Target, cytochrome C from Methylococcaceae: MFKKILLAGFFFALAGTVTPSHAEVDEDFMQTVEDTHKSLASNLATQTTENAVTDAKLLEGYFAEIEAFFVKKPDAQDGVDWSKKSRELVSQIITTLAANDFEGAQKAHAELGRTCKDCHRKYNDD

Starting binder, a nanobody: DVQLVESGGGLVQPGGSLRLSCAASESISSNSALAWYRQGPGEQRELVAVISPAGRIIYADSVKGRFTISRDNAKNMVYLLMSNLRPEDTAVYYCNRFGRSPWGQGTQVTVSS

Computed backbone of the complex, before any changes:
């Protein structure tokens, strides 16, 4: 019985030795999220699939950071819920892009925009 | 308005290397995403590399393992180190705040024997 692979742990440690550097969720970070969301809109409209997939993957990481921010924030369960919904919508965008379903991807992208607005209505720090 | 100016392009032989530079007119937050794009004649701009918040980097599959994006916040610079260049890497290269206007003039990279 191999030791559940101390080697696999070492490889993951090499990839995972990045100290957990999470972005501060500040105004510049949120501007980056908005820019990426707009970039995705453009790439969906022109059916530039590889660029759209990259945009969606970036958004996935951004909403993971936003969720982590809200999990630590007192009395912010709705922010957690909005962040989780956003991650689900990004996952749906990635899935529909893989299926060449641009209409489905555009619908999920639009709903993501509405979810962002709902969260900002309550948690606009600036 | 932040202005981004590309430089470092030129003519290079297959297998060669180039380092592209992008100078920003003012400091850009480390929470801003910065990207290199390229555009061949008659083609749409292709995303080449992104450096994003928390230092996350994504490369296009076509350049992965050959290109390296980096930033130097103290100098307001973003770089693209290109190695093992191929003729299909020939394009105008743009540095940009992730698709935001305005776009710079770009810098021409030509890979030819």
């Amino acid at each position: 019985m191999f030791k559940k692979i101390l080697l696999a742990g070492f490889f993951f440690a090499l990839a995972g030795t990045v100290t957990p550097s999470h972005a501060e969720v500040d105004e510049d970070f949120m501007q980056t999220v908005e820019d990426t969301h707009k970039s995705l809109a453009s790439n969906l409209a022109t059916q530039t699939t590889e660029n759209a997939v990259t945009d969606a993957k970036l958004l996935e990481g951004y909403f993971a950071e936003i969720e982590a921010f809200f999990v630590k924030k007192p009395d912010a369960q709705d922010g957690v819920d909005w962040s989780k919904k956003s991650r689900e919508l990004v996952s749906q965008i990635i899935t529909t892009l893989a299926a060449n379903d641009f209409e489905g991807a555009q619908k999920a992208h639009a709903e993501l925009g509405r979810t962002c607005k709902d969260c900002h209505r309550k948690y606009n720090d600036d | 308005d932040v202005q981004l100016v590309e430089s470092g392009g030129g003519l290079v032989q297959p297998g060669g290397s180039l380092r592209l530079s992008c100078a920003a007119s003012e400091s850009i937050s480390s929470n801003s995403a910065l990207a290199w794009y390229r555009q061949g004649p008659g083609e749409q701009r292709e995303l080449v590399a992104v450096i994003s918040p928390a230092g996350r980097i994504i490369y296009a599959d076509s350049v992965k393992g050959r290109f390296t994006i980096s930033r130097d916040n103290a100098k307001n610079m973003v770089y693209l180190l290109m190695s093992n260049l191929r003729p299909e890497d020939t394009a105008v290269y743009y540095c940009n705040r992730f698709g935001r206007s305005p776009w710079g003039q770009g810098t021409q990279v030509t890979v030819s024997s």

The site was a largely helical, acidic surface, where target Asp26, Asp28, Asp35 and Asp55 accompanied the more hydrophobic Phe29, Leu58 and Tyr62. Residues are numbered sequentially along each chain, not by an antibody scheme. All structures and changes in binding described here were predicted by computation, and none was measured. Each design introduced mutations into the parent, the best binder up to that point, and was compared with it.

## Design 1

Mutating Arg56 to Pro, Ile58 to Trp and Arg100 to Tyr gave a design that greatly underperformed in silico. The original residues had rested against target Gly61, covered Thr54 and Leu58, and formed a salt bridge with Asp35, respectively. No reliable complex emerged, perhaps because of backbone restriction, added bulk or the lost charge pair.

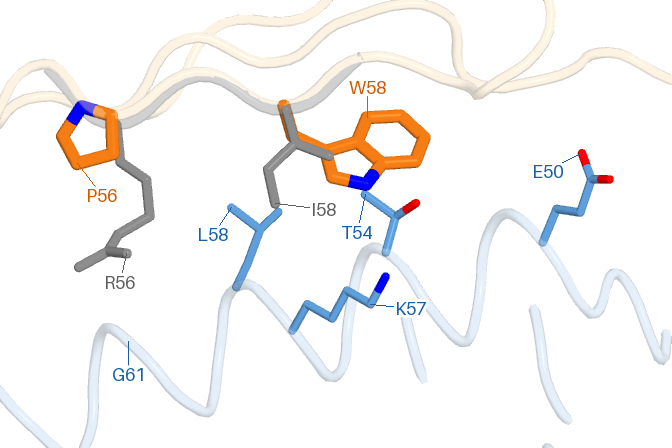
Arg56 to Pro and Ile58 to Trp overlaid on the parent's pose, with old side chains gray, new ones orange, and target residues, including Thr54, Leu58 and Gly61, blue. Here and below, any dashes link polar atoms that lie close in one sampled model; the text counts only contacts that most of the models share.

## Design 2

Ser29 to Glu with Ser52 to Arg also fell far short in silico. Ser29 had hydrogen-bonded to target Asp28, and Ser52 had lain against target Tyr62. The new binding mode was uncertain, but glutamate could have repelled the aspartate, and arginine may have lacked room.

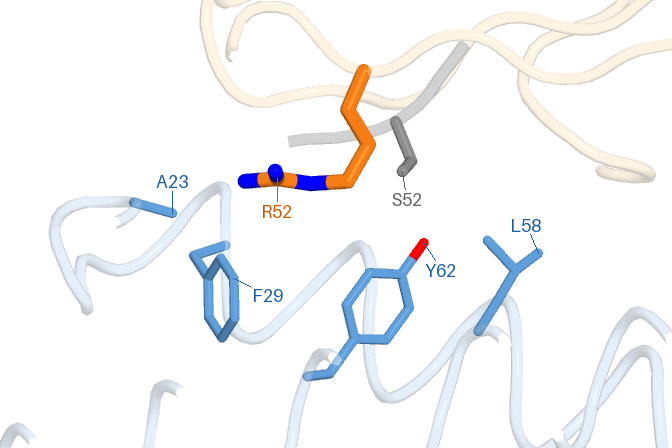
Ser52 to Arg, superimposed on the parent's pose near target Phe29 and Tyr62.

## Design 3

With Ser29 to Asn and Ser32 to Glu, the binder underperformed severely in silico. The serines had supplied a hydrogen bond to target Asp28 and a marginal contact with target Thr32. The variant could not be placed confidently, possibly because it brought another carboxylate to an acidic patch.

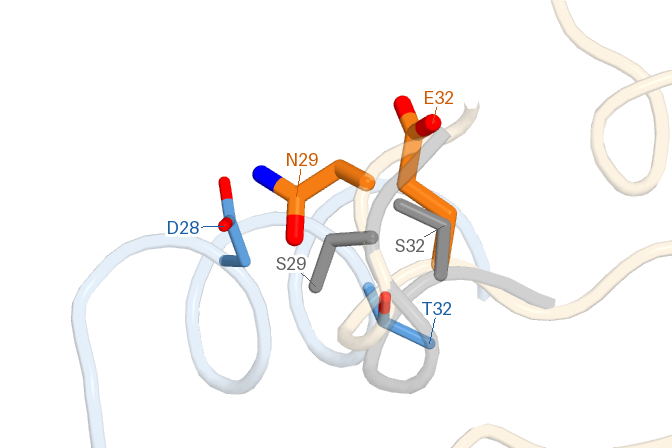
Ser29 to Asn and Ser32 to Glu on the parent's pose, beside target Asp28 and Thr32.

## Design 4

Phe98 to Trp and Arg100 to Gln caused a large drop in predicted binding. Phe98 had nestled against target Thr36, Ser39 and Leu58, while Arg100 paired with target Asp35. Without a dependable model, crowding by the indole and loss of the salt bridge both remained plausible.

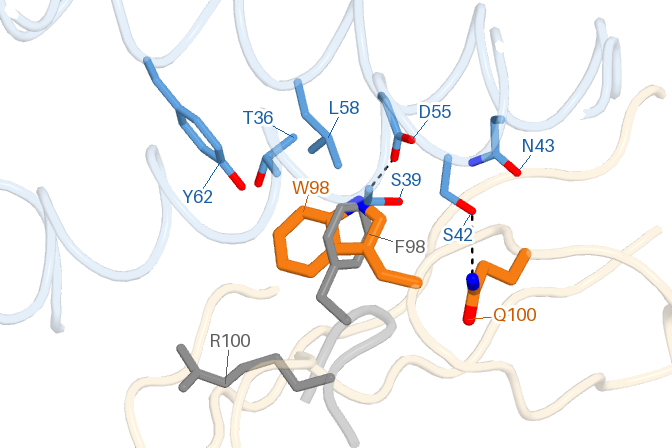
Phe98 to Trp and Arg100 to Gln, with target Thr36, Ser39, Asp55 and Leu58.

## Design 5

Ser32 to Ile combined with Phe98 to Tyr greatly outperformed the starting binder in silico and became the parent. Whereas Ser32 had grazed target Thr32, isoleucine packed against target Asp28. Tyr98 retained the ring's contacts and added a hydrogen bond to target Asp55, a natural acceptor for its hydroxyl. Either mutation, or both, could have produced the gain.

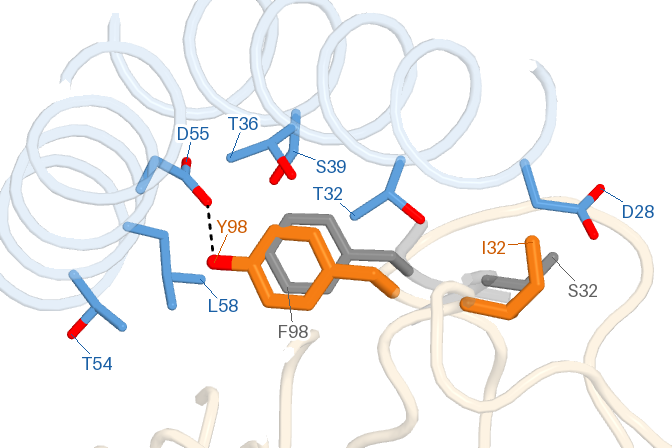
Ser32 to Ile and Phe98 to Tyr, with target Asp28, Asp55 and Leu58.

## Design 6

The design carrying Ile32 to Leu and Arg100 to Ile underperformed in silico. Leu32 still met target Asp28 and also reached target Gln31, but Ile100 merely leaned on target Asp35. Replacing a salt bridge with hydrocarbon beside a carboxylate seemed the likelier cost.

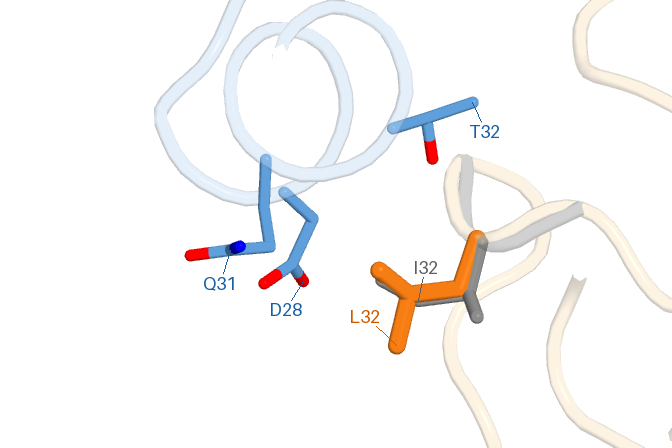
Ile32 to Leu beside target Asp28 and Gln31.

## Design 7

Asn31 to Lys and Ile32 to Thr left the binder far behind its parent in silico. Lys31 formed a salt bridge with target Glu24 but gave up hydrogen bonds to that residue's backbone and to target Asp26. The threonine lost the packing against target Asp28, and framework hydrogen bonds to target Asn51 disappeared. A complementary charge apparently could not repay these losses.

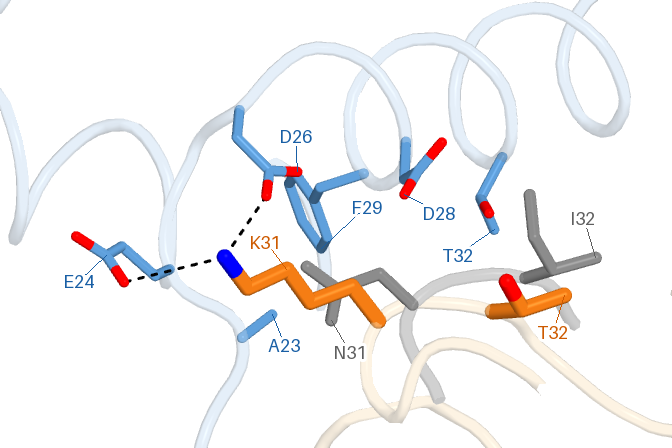
Asn31 to Lys and Ile32 to Thr near target Glu24, Asp26 and Asp28.

## Design 8

Asn31 to Tyr, paired with Ser52 to Phe, underperformed by a wide margin in silico. No trustworthy pose was obtained. The rings may have been too large for spaces where asparagine had bonded to target Glu24 and Asp26 and serine had met target Tyr62.

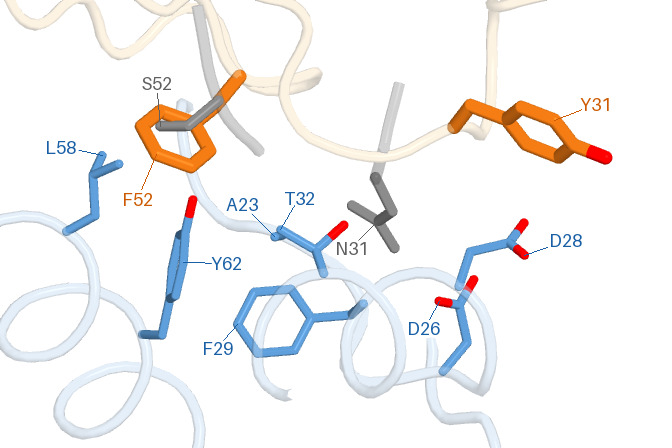
Asn31 to Tyr and Ser52 to Phe on the parent's pose, near target Asp26, Phe29 and Tyr62.

## Design 9

Mutating Ala33 to Arg and Arg56 to Lys sharply lowered predicted binding. Ala33 had made a backbone hydrogen bond with target Thr32, and Arg56 had bonded to the backbone of target Lys57. The new contacts were unresolved, though a long side chain at the closely apposed position 33 was the more drastic change.

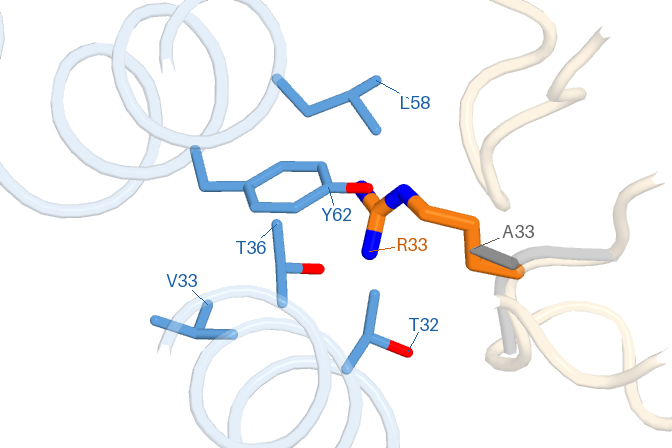
Ala33 to Arg, overlaid on the parent's pose by target Thr32, Thr36 and Tyr62.

## Design 10

Arg56 to Asp with Ile58 to Leu underperformed heavily in silico. Asp56 lost the hydrogen bond to target Lys57 and scarcely reached the surface. The new leucine added packing against that lysine, but Tyr98 drew away from target Ser39 and a framework bond to target Asn51 was lost. Negative charge may also have suited this acidic target poorly.

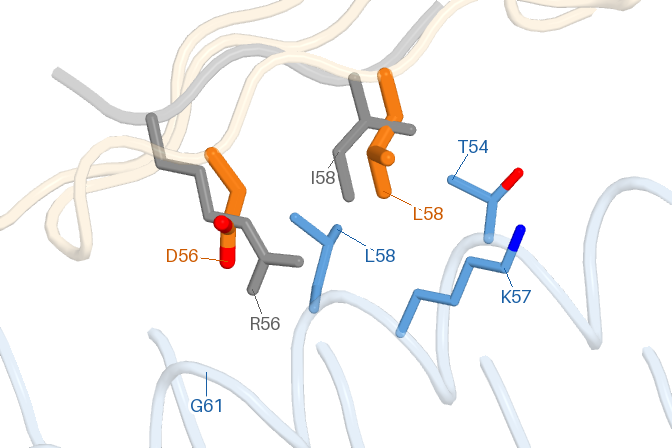
Arg56 to Asp and Ile58 to Leu, with target Thr54, Lys57, Leu58 and Gly61.

## Design 11

After mutation of Asn31 to Ala and Pro53 to Asn, computed binding was much poorer. Alanine could not reproduce the side-chain hydrogen bonds of Asn31, and a polar amide probably substituted badly for proline against target Phe29, Thr32 and Tyr62. The variant had no convincing bound arrangement.

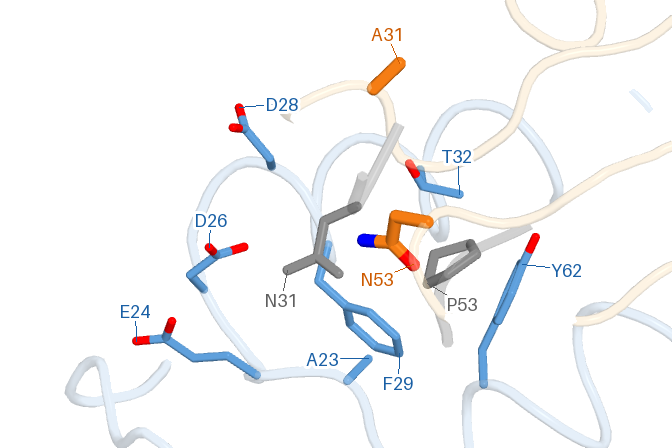
Asn31 to Ala and Pro53 to Asn on the parent's pose, with target Asp26, Phe29 and Tyr62.

## Design 12

Together, Ser52 to Gly, Ile58 to Val and Gly99 to Thr outperformed the parent in silico and were carried forward. Gly52 largely withdrew from target Tyr62, Val58 added target Lys57 to its contacts with Thr54 and Leu58, and Thr99 brushed target Asp35 and Ser39. Framework Glu46 moved away from the like-charged target Glu50, although bonds to target Asn51 were lost and binder Lys64 approached target Lys57. Smaller CDR2 residues may have let the binder resettle, but no single contact explained the gain.

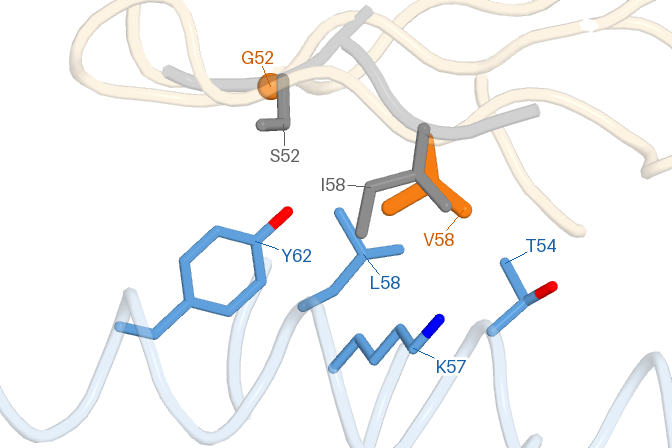
Ser52 to Gly and Ile58 to Val, with target Thr54, Lys57, Leu58 and Tyr62.

## Design 13

Ser29 to Tyr and Tyr98 to Ser greatly underperformed the new parent in silico. Both replacements made only glancing contact, forfeiting hydrogen bonds to target Asp28 and Asp55 and ring packing against target Leu58. Restored framework bonds to target Asn51 evidently did not compensate.

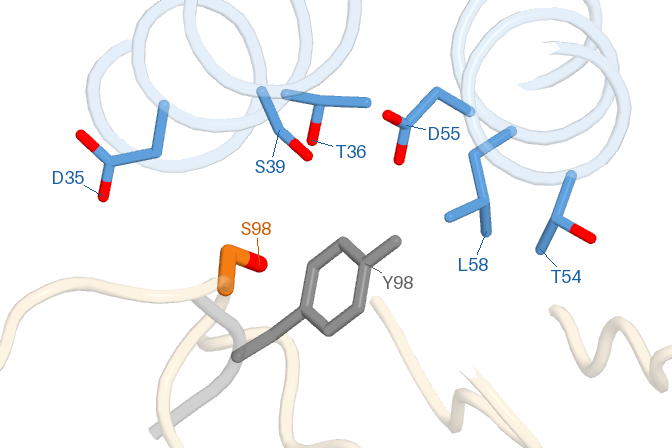
Tyr98 to Ser among target Asp35, Thr36, Asp55 and Leu58.

## Design 14

Asn31 to Leu plus Ala33 to Leu produced a steep predicted decline. Leucine offered no donor to replace the asparagine's bonds with target Glu24 and Asp26, and may have crowded target Thr32 and Tyr62, which Ala33 had only skimmed. The complex was too uncertain to confirm either explanation.

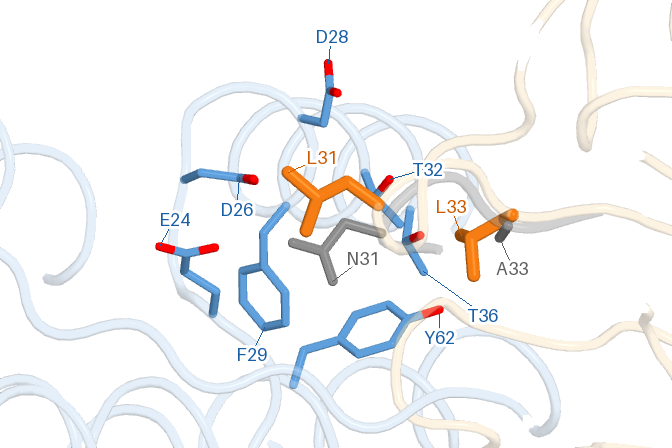
Asn31 to Leu and Ala33 to Leu on the parent's pose, near target Asp26, Thr32 and Tyr62.

## Design 15

A binder with Gly52 to Tyr and Pro53 to Ile underperformed drastically in silico. Glycine and proline had presented a compact turn to target Tyr62, with proline also contacting target Phe29 and Thr32. The enlarged loop found no credible placement, consistent with limited space there.

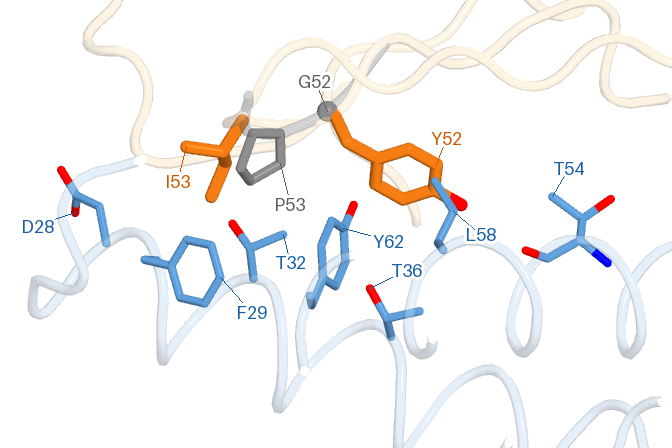
Gly52 to Tyr and Pro53 to Ile, superimposed on the parent's pose by target Phe29, Thr32 and Tyr62.

## Design 16

Ser29 to Thr alongside Tyr98 to Thr underperformed in silico. Thr29 preserved the hydrogen bond to target Asp28, whereas Thr98 touched target Asp35 instead of Asp55 and Leu58. The deficit therefore probably arose at position 98, where threonine lacked tyrosine's reach.

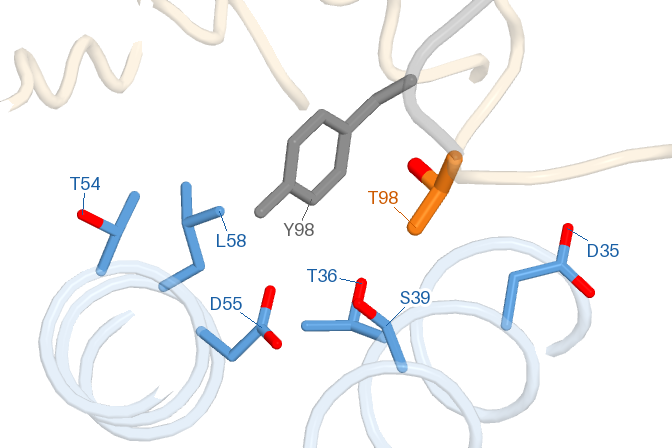
Tyr98 to Thr, with target Asp35, Asp55 and Leu58.

## Design 17

With Arg56 to Lys and Arg100 to Lys, the design outperformed the parent in silico and replaced it. Lys100 maintained the salt bridge to target Asp35. Lys56 settled against target Leu58, giving up arginine's backbone hydrogen bond to target Gly61 and salt bridge with target Glu65. These contacts did not readily explain the improvement, but tolerance of Lys56 here pointed to Arg33 as the liability in design 9.

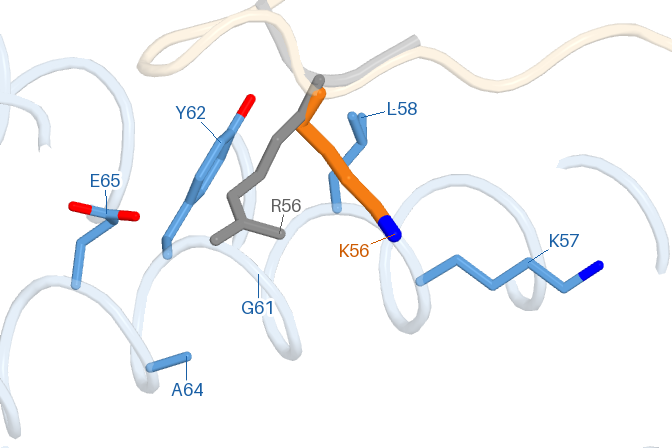
Arg56 to Lys near target Leu58, Gly61 and Glu65.

## Design 18

Ser29 to Pro with Val50 to Ile underperformed severely in silico. Proline removed the hydroxyl at the contact with target Asp28 and constrained the backbone, while isoleucine added bulk where valine already met target Leu58. No reliable structure was available to separate these effects.

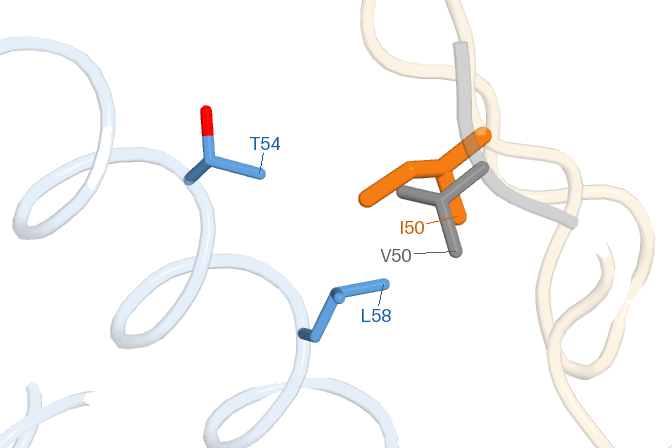
Val50 to Ile beside target Thr54 and Leu58.

## The resulting binder

Design 17 was the best overall and far outperformed the starting nanobody in silico. It carried Ser32 to Ile, Ser52 to Gly, Arg56 to Lys, Ile58 to Val, Phe98 to Tyr, Gly99 to Thr and Arg100 to Lys, and its interface was predicted with confidence.

Final sequence: DVQLVESGGGLVQPGGSLRLSCAASESISSNIALAWYRQGPGEQRELVAVIGPAGKIVYADSVKGRFTISRDNAKNMVYLLMSNLRPEDTAVYYCNRYTKSPWGQGTQVTVSS

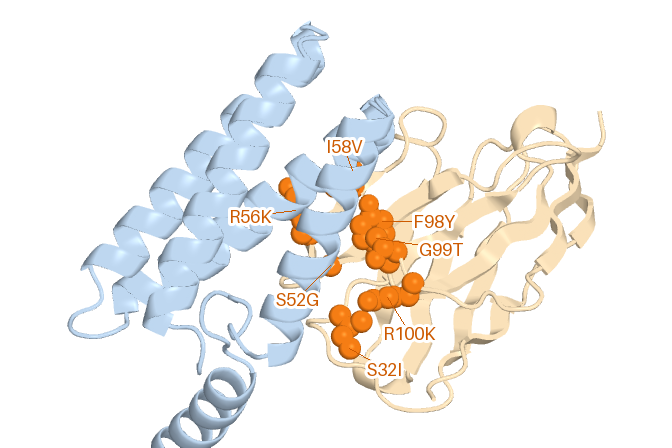
The final complex, with the target pale blue, the binder pale orange and side chains differing from the start as orange spheres.

Because mutations always came in groups, preferences at individual positions remained inferences. The predictions favored polar partners for the target's aspartates: a small hydroxyl at binder position 29 for Asp28, asparagine at 31 for Asp26, tyrosine at 98 for Asp55 and a positive charge at 100 for Asp35. They also favored compact packing, with Ile32 against target Asp28, Pro53 against target Phe29 and Tyr62, and Val50, Lys56 and Val58 around target Leu58. They disfavored designs that placed bulk at binder positions 33 or 52, added acidic residues at 29, 32 or 56, replaced Asn31 or Pro53, shortened Tyr98 or removed the charge at 100.